Engineer: The target is 30S ribosomal protein S6 from Deinococcus, part of the small ribosomal subunit, and the binder is an antibody Fv.

Target sequence: MNQYDLNLILNPNLSAEQLQTEREYIETAVKNAGAEITNLDDVGNRRLAYAVGKDREGYYLMYTIRAGGNPERDIATSLRLRDNVRRILVVRDRPEQRTKKA

Starting design: VH: EVQLQQSGTVLARPGASVKMSCKASGYTFKFYAMHWVKQRPGQGLEWIGTIDLFMNIISYNQKFKGKAKLTAVTSASTAYMEVSSLTNEDSAVYYCTRWVDGGDDDTDYWGQGTSVTVSS VL: DVLMTQTPLSLPVSLGDQASISCRSSQSLLHDDGNTYLEWYLQKPGQSPKLLIYKVSNRASGVPDRFSGSGSGTDFTLKISRVEAEDLGVYYCFQDGDYLTFGGGTKLEIK

Modelled complex:
């Protein structure tokens, strides 16, 4: 099982109900890619360091996920269907150093 | 408490390169962008570029493309800037900074600056 | 490029005076989201810059209420209602757009 970061920037102008809808979609997309969410940091609205479309702010979500396969493409493909999901990064979170024990 | 600790003063010769560091503490390093700013003696502030570790994006002021290179080591919470092909125009104080972004504070944070002197 | 022009370049004052610093941009800073990402920084002698005002008029954490920002479009003003010794230094305006740019600075100094 490998650990991945799933970092998302969403539309900054979502209602609480719309945000919950997007979070449910994200959770389903992760599950459908054969992965498990192990942590969520709901960071909230932040000013962007760079433009995303017309936005200078975005709603930041950081998930930690685990998967036995390579979930990146499946998650990214599914989440790109959501207009409210503005940016997607899925990267493997494993240092180059050796694990002392499995 | 957020702190940005920068590496020490550099004396360099023309044509050399310098790599300086900015070690962050008191916040989750990979959640925030780091900006770099140049200030020549007795002059104003100039944005060099930004490294955003949350999305793995690096942006440069066009003036500094090819002159400055931004990198980071997330496990060490440290950002780096390398300035190459040094001339007298590169003699300056270089700051790393985390600008206000609406995250955990309504304020900014700056390193103390790294002074670079290029003697010709 | 968005050019930021500050006036005056030097502003001599007596302690307790009001001070007013102007910043003009070469194009409107109004963003499509309705915000204007115009900031003011103070750099005290021998120190790093520090944020005073963001989004035109919002004071950063710990900034005294004698500092106020105003303006829209291309014209912006920083006011200090009663100058104190700790307010001396160089003030920069800053815009968030094409080529994130600082103004040239205004030095607030004692007469």
């Amino acid at each position: 099982m490998n650990q991945y970061d799933l970092n998302l920037i969403l539309n900054p102008n979502l209602s609480a109900e719309q945000l919950q809808t997007e979070r449910e979609y994200i959770e389903t997309a992760v599950k459908n890619a054969g992965a498990e969410i192990t942590n969520l940091d709901d960071v909230g609205n932040r000013r962007l360091a760079y433009a995303v479309g017309k936005d200078r702010e975005g709603y930041y979500l950081m998930y930690t996920i685990r998967a036995g396969g390579n979930p990146e493409r499946d998650i990214a493909t599914s989440l790109r269907l959501r207009d409210n999901v503005r940016r997607i990064l899925v990267v493997r979170d494993r240092p180059e150093q050796r694990t002392k024990k499995a | 408490e957020v702190q940005l600790q920068q590496s020490g003063t550099v004396l360099a010769r023309p044509g050399a390169s310098v790599k300086m560091s900015c070690k962050a503490s008191g916040y989750t390093f990979k959640f925030y962008a780091m900006h770099w700013v140049k200030q020549r003696p007795g002059q104003g502030l100039e944005w060099i570029g930004t490294i955003d570790l949350f999305m793995n994006i690096i942006s440069y002021n066009q003036k500094f493309k090819g002159k400055a290179k931004l990198t980071a080591v997330t496990s060490a919470s440290t950002a780096y800037m390398e300035v190459s092909s040094l001339t007298n125009e590169d003699s300056a104080v270089y700051y790393c900074t985390r600008w206000v972004d609406g995250g955990d504070d309504d304020t900014d944070y700056w390193g103390q600056g790294t002074s670079v002197t290029v003697s010709s | 490029d968005v050019l930021m022009t500050q006036t005056p370049l030097s502003l001599p004052v007596s302690l307790g005076d009001q001070a007013s610093i102007s910043c003009r941009s070469s194009q409107s800073l109004l963003h499509d989201d309705g915000n204007t990402y115009l900031e003011w920084y103070l750099q005290k002698p021998g120190q790093s810059p520090k944020l005073l005002i963001y989004k035109v008029s919002n004071r950063a954490s710990g900034v005294p209420d004698r500092f106020s920002g105003s303006g829209s479009g291309t014209d912006f003003t920083l006011k200090i209602s009663r100058v104190e010794a700790e307010d001396l230094g160089v003030y920069y305006c800053f815009q968030d757009g094409d080529y994130l740019t600082f103004g040239g600075g205004t030095k607030l100094e004692i007469k």

Where is the site?

Analyst: It spans a strand surface including N7, I9, M62 and L89, and a stretch from R46 to E57, much of it loop. Binder residues carry HC or LC for heavy or light chain, and all others are the target's. Numbering is sequential along each chain. Every structure and binding effect here is a computed prediction, not a measurement.

Engineer: The first candidate is HC F31->L + HC F54->W + HC I57->L. HC F31 touches D41, V43, R46 and M62, HC F54 touches N7, I9, Y60 and M62, and HC I57 meets Y50. True or false: binding changes very little.

Analyst: False; predicted binding deteriorates sharply. No reliable pose emerges, so the cause is unclear, though reshaping both phenylalanines around M62 may spoil the fit.

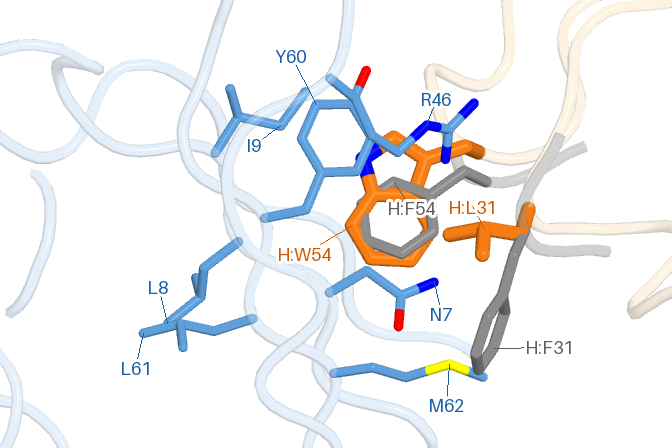
HC F54->W and HC F31->L near N7, Y60 and M62, with old side chains gray, new ones orange and target residues blue. Only one of the repeated predictions is pictured each time, with dashes for its possible hydrogen bonds; the text counts only contacts that most of the models share.

Engineer: Take HC N56->R + LC H31->N. The asparagine rests on L89, while the histidine touches D55 and R56 and hydrogen-bonds to the K54 backbone. Is the complex more or less stable?

Analyst: More stable, as modelled, so this becomes the parent. HC R56 covers both L89 and V91, and LC N31 keeps only the backbone bond. Arginine's long aliphatic stem may suit that greasy patch, though either replacement could be responsible.

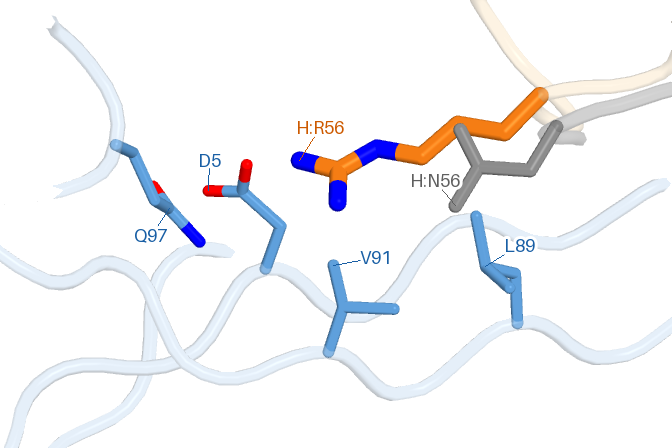
HC N56->R near L89 and V91.

Engineer: In this parent, HC F31 contacts D41 and M62, and LC D32 lies against K54. Does HC F31->Y + LC D32->N strengthen or weaken the complex?

Analyst: Neither, by prediction, and the parent stays. The tyrosine keeps M62 and makes a backbone hydrogen bond with R46, while the asparagine only grazes K54. Retaining a similar ring probably preserves the fit.

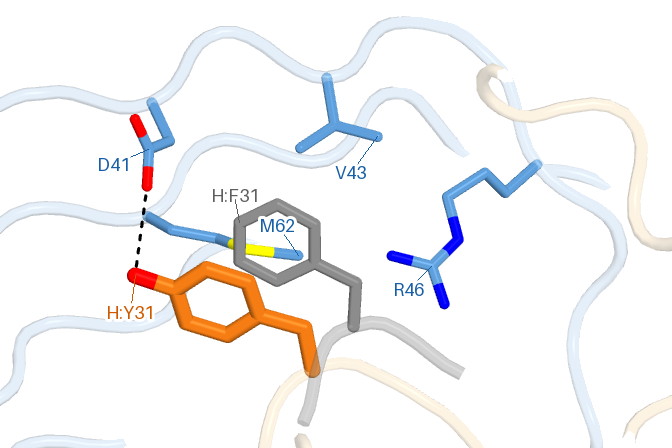
HC F31->Y near D41, V43, R46 and M62.

Engineer: Would I regret ordering HC I57->L + HC D101->E + LC G97->T? HC I57 sits on Y50, HC D101 salt-bridges R46 and bonds to the R47 backbone, and LC G97 brushes R56.

Analyst: Probably; predicted binding gets worse. The leucine keeps Y50, the glutamate keeps both bonds, and the threonine adds a backbone bond with R56. However, packing is lost at R46, and elsewhere at N7, L8 and R47, suggesting a looser fit.

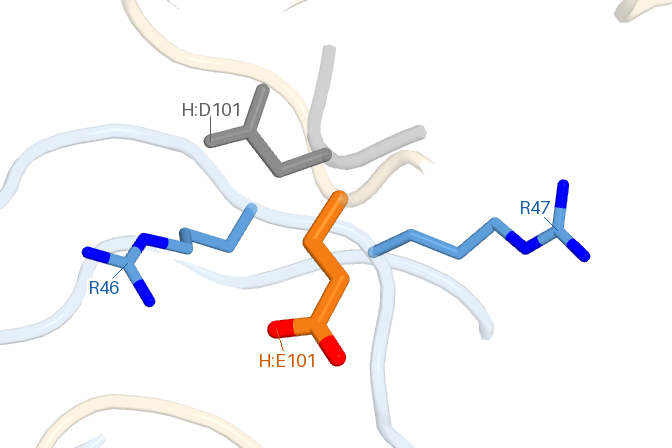
HC D101->E near R46 and R47.

Engineer: HC K30 leans on M62, and HC R56 on L89 and V91. Is HC K30->Q + HC R56->G a gain-of-binding variant?

Analyst: No, it is predicted to lose binding. Glutamine still reaches M62, but glycine hardly meets L89 and gives up V91. Uncovering that patch is a plausible cause.

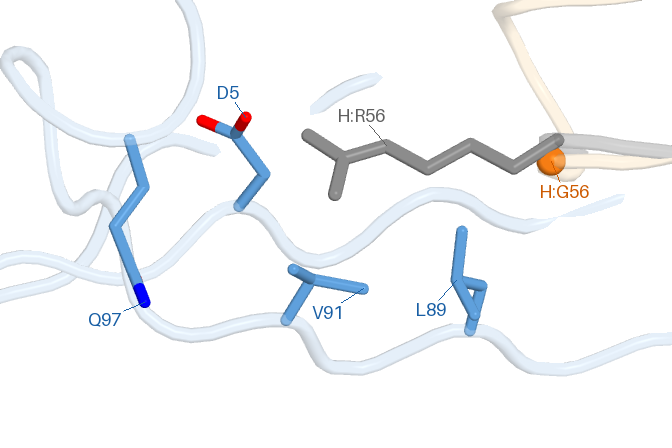
HC R56->G near L89 and V91.

Engineer: Consider HC K30->I + HC R56->G + LC D96->T. The heavy-chain contacts are as before, and LC D96 salt-bridges R47 and makes a backbone bond with R56. True or false: binding barely changes.

Analyst: False; computed binding deteriorates. Isoleucine keeps M62, glycine again loses V91, and threonine offers R47 only a neutral hydrogen bond. HC D101 also loses its backbone bond to R47. Weaker pairing with that arginine may contribute.

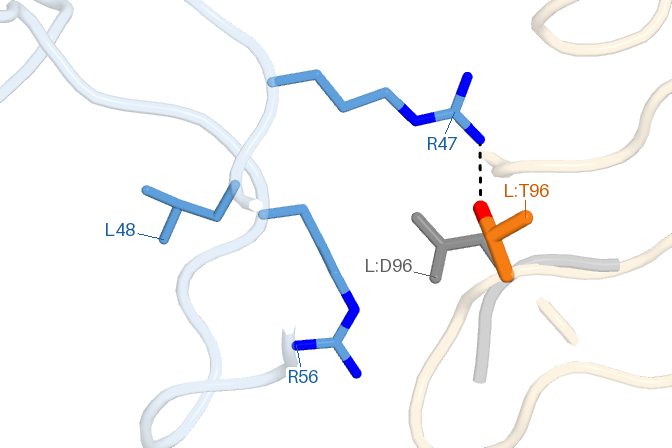
LC D96->T near R47, L48 and R56.

Engineer: With HC D52->L + HC R56->G, replacing contacts to A49 and to L89 and V91 respectively, is the complex more or less stable?

Analyst: Much less stable in the prediction. Leucine only skims A49 and Y60, and glycine skims L89 and K101. The other candidates with this glycine fall less far, hinting that leucine is a poor substitute for the small, polar aspartate.

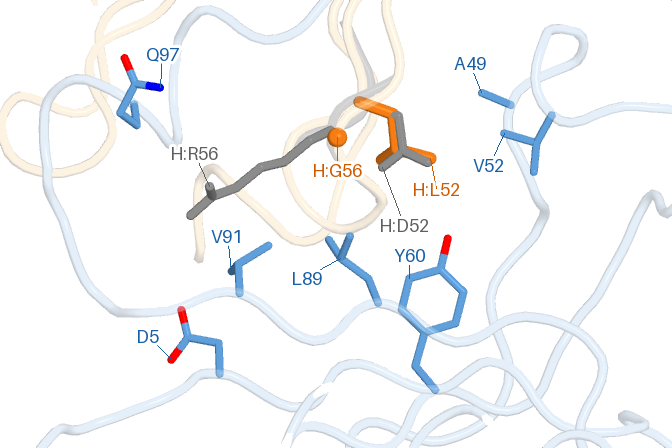
HC R56->G and HC D52->L near A49, Y60, L89 and V91.

Engineer: HC V100 grazes R47, and LC E39 salt-bridges it. Does HC V100->T + LC E39->D strengthen or weaken the complex?

Analyst: It is predicted to strengthen it, and becomes the parent. Threonine still grazes R47 and the shorter acid keeps the bridge, while LC D96 loses its packing there. These contacts don't explain the gain.

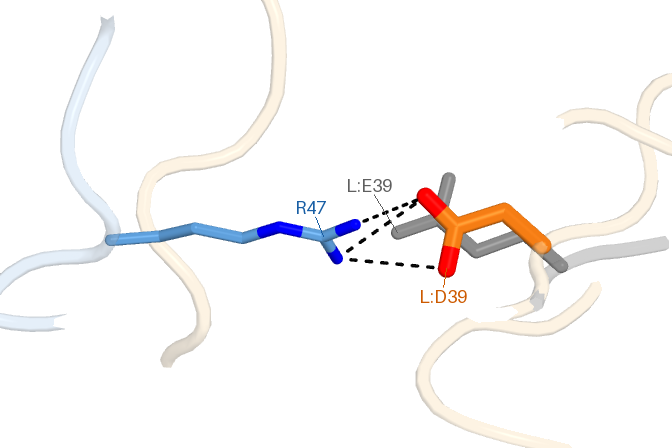
LC E39->D near R47.

Engineer: Would I regret HC M55->H + LC D32->I? The methionine nestles among N7, L8, I9, Y50 and R87, and the aspartate scarcely touches K54.

Analyst: Probably; expected binding gets far worse, with no dependable pose to inspect. A rigid, polar ring may fit badly where flexible methionine lies, but the isoleucine could matter too.

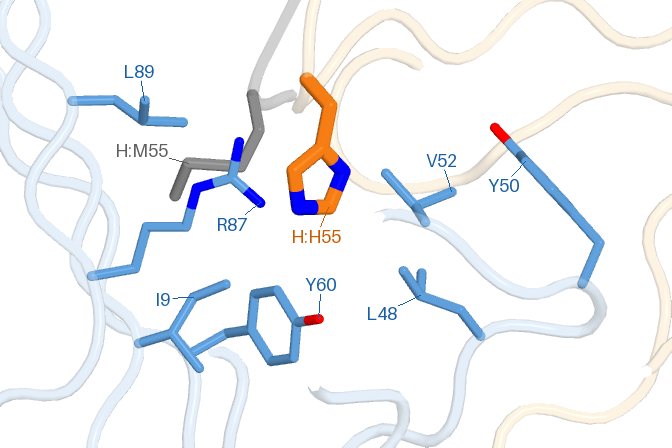
HC M55->H near I9, Y50, R87 and L89.

Engineer: LC Y37 lies against R47 and R56, LC D39 bridges to R47, and LC K55 bridges to E57. Does LC Y37->R + LC D39->N + LC K55->S count as gain-of-binding?

Analyst: No, the predicted loss is large, and the pose shifts. The new arginine bonds to the L48 backbone but sits close to R47. Serine hydrogen-bonds to R47, and asparagine has no lasting contact. Losing both salt bridges while bringing positive charges together likely hurts.

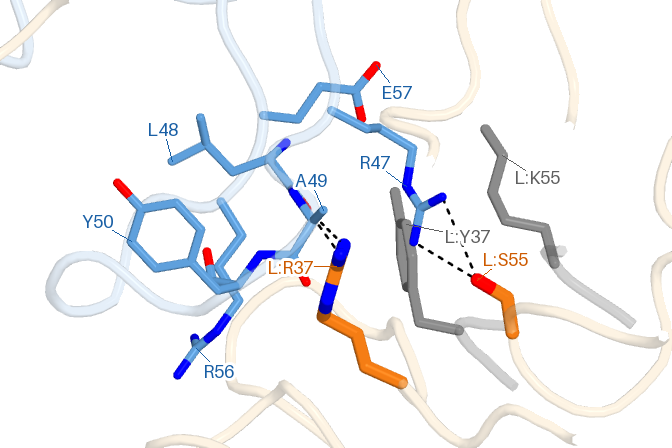
LC Y37->R and LC K55->S near R47, L48, R56 and E57.

Engineer: Neither HC L53 nor HC G103 touches the target consistently. True or false: HC L53->S + HC G103->N changes binding very little.

Analyst: False; predicted binding improves, making this the parent. Neither new residue makes steady contact. Elsewhere, HC K30 gains M62, HC F31 gains V43 and HC T50 takes over A49 from HC D52, while contacts with L8 and I9 are shed. The effect may be indirect, through loop shape.

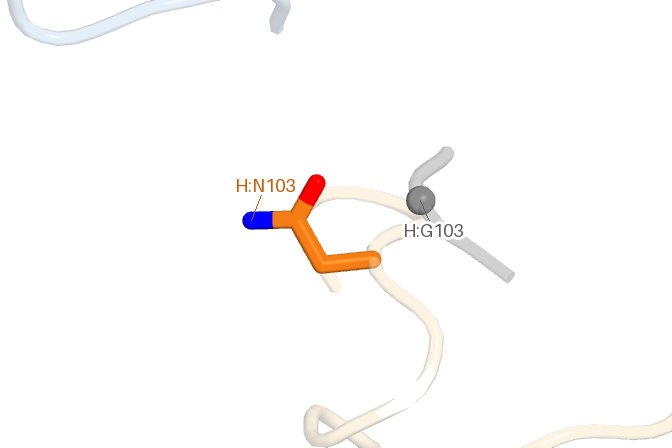
HC G103->N, with the old binder laid onto the new pose and no target residue close enough to draw.

Engineer: Here HC Y32 packs against and hydrogen-bonds to R46, and HC D52 hydrogen-bonds to Y50 and Y60. Would HC Y32->Q + HC D52->G make the complex more or less stable?

Analyst: Far less stable, as computed. Glutamine only brushes R46, glycine only brushes Y50, and HC F31 loses its backbone bond to R46. Despite some new packing nearby, losing those hydrogen bonds probably costs too much.

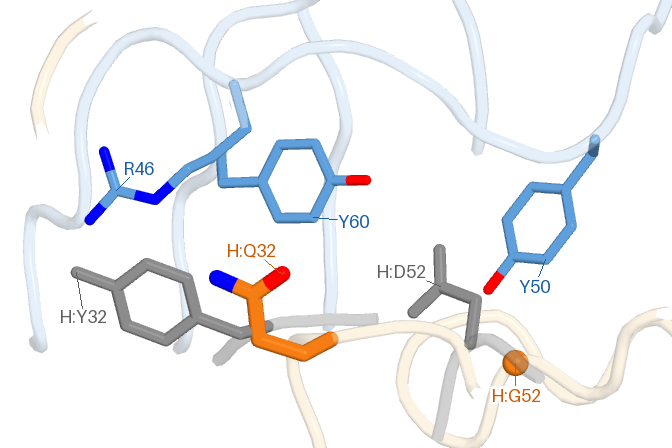
HC D52->G and HC Y32->Q near R46, Y50 and Y60.

Engineer: HC R56 covers L89 and V91, and LC Y37 contacts R47, R56 and E57. Does HC R56->L + LC Y37->K strengthen or weaken the complex?

Analyst: It weakens it greatly in the prediction. Leucine reaches L89 but misses V91. Lysine salt-bridges E57 but abandons both arginines. As with arginine at LC 37, a cation seems a poor replacement for the ring, though neither is tested alone.

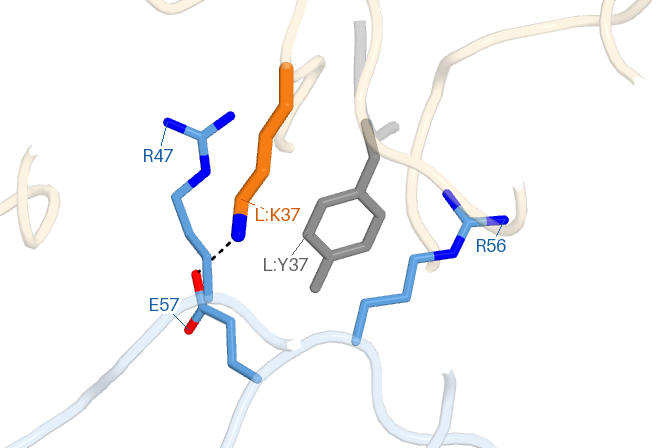
LC Y37->K near R47, R56 and E57.

Engineer: Would I regret HC F31->W + LC D32->Q? HC F31 now touches D41, V43 and M62 and makes its backbone bond with R46, while LC D32 salt-bridges K54.

Analyst: Probably; modelled binding gets worse. Tryptophan keeps the packing but loses the bond, and glutamine touches K54 without a bridge. HC D52 also loses its bonds to both tyrosines, so the bulkier ring may disturb the surrounding fit.

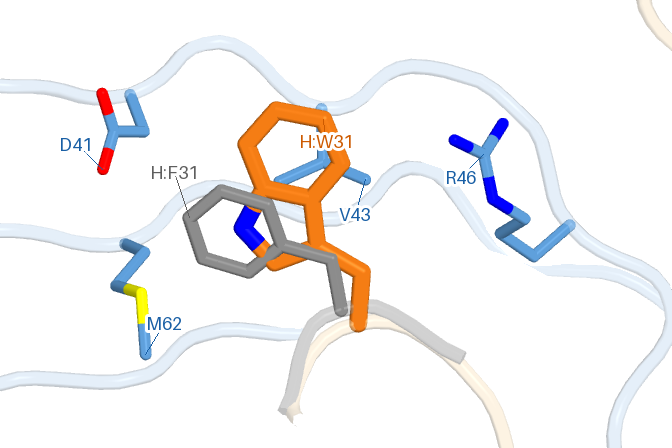
HC F31->W near D41, V43, R46 and M62.

Engineer: LC D32 has that K54 bridge, while LC D98 and LC Y99 make no steady contact. Is LC D32->E + LC D98->K + LC Y99->D a gain-of-binding variant?

Analyst: Yes, it is predicted to gain binding and becomes the parent. Glutamate rests on K54 without bridging, lysine grazes R56, and the new aspartate has no steady partner. LC N31 regains its K54 backbone bond, but LC D33 comes near the like-charged D55. The contacts give no clear explanation.

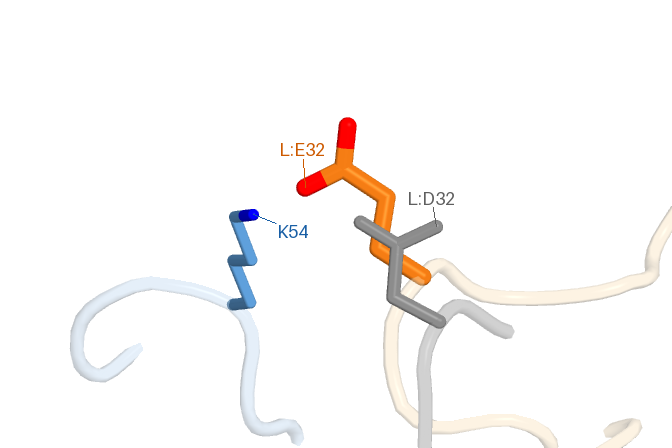
LC D32->E near K54.

Engineer: Which design comes out best overall?

Analyst: That last parent, with a confidently modelled interface and far better predicted binding than the start. It carries HC L53->S + HC N56->R + HC V100->T + HC G103->N + LC H31->N + LC D32->E + LC E39->D + LC D98->K + LC Y99->D.

Final design: VH: EVQLQQSGTVLARPGASVKMSCKASGYTFKFYAMHWVKQRPGQGLEWIGTIDSFMRIISYNQKFKGKAKLTAVTSASTAYMEVSSLTNEDSAVYYCTRWTDGNDDDTDYWGQGTSVTVSS VL: DVLMTQTPLSLPVSLGDQASISCRSSQSLLNEDGNTYLDWYLQKPGQSPKLLIYKVSNRASGVPDRFSGSGSGTDFTLKISRVEAEDLGVYYCFQDGKDLTFGGGTKLEIK

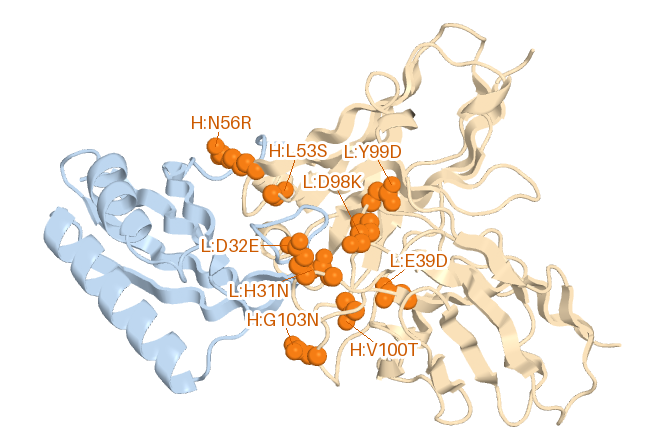
The final complex, with the target pale blue, the binder pale orange and side chains that differ from the start as orange spheres.

Engineer: So what does this target want from a binder?

Analyst: On the strands, the predictions favor phenylalanine-sized rings at HC 31 and HC 54 around M62, flexible HC M55 by N7 and I9, and long HC R56 across L89 and V91. They favor HC D52 hydrogen-bonding to Y50 and Y60.

For the arginines, they favor acids alongside aromatic rings: HC D101 and HC Y32 at R46, and LC D39, LC D96, LC Y37 and HC W99 at R47. HC K30 and LC K55 complement D5 and E57.

They disfavor a cation at LC 37, neutralizing the acids around R47, shortening HC R56, replacing HC D52 with leucine or glycine, and tryptophan at HC 31. Since every candidate combines replacements, each single-position preference remains an inference.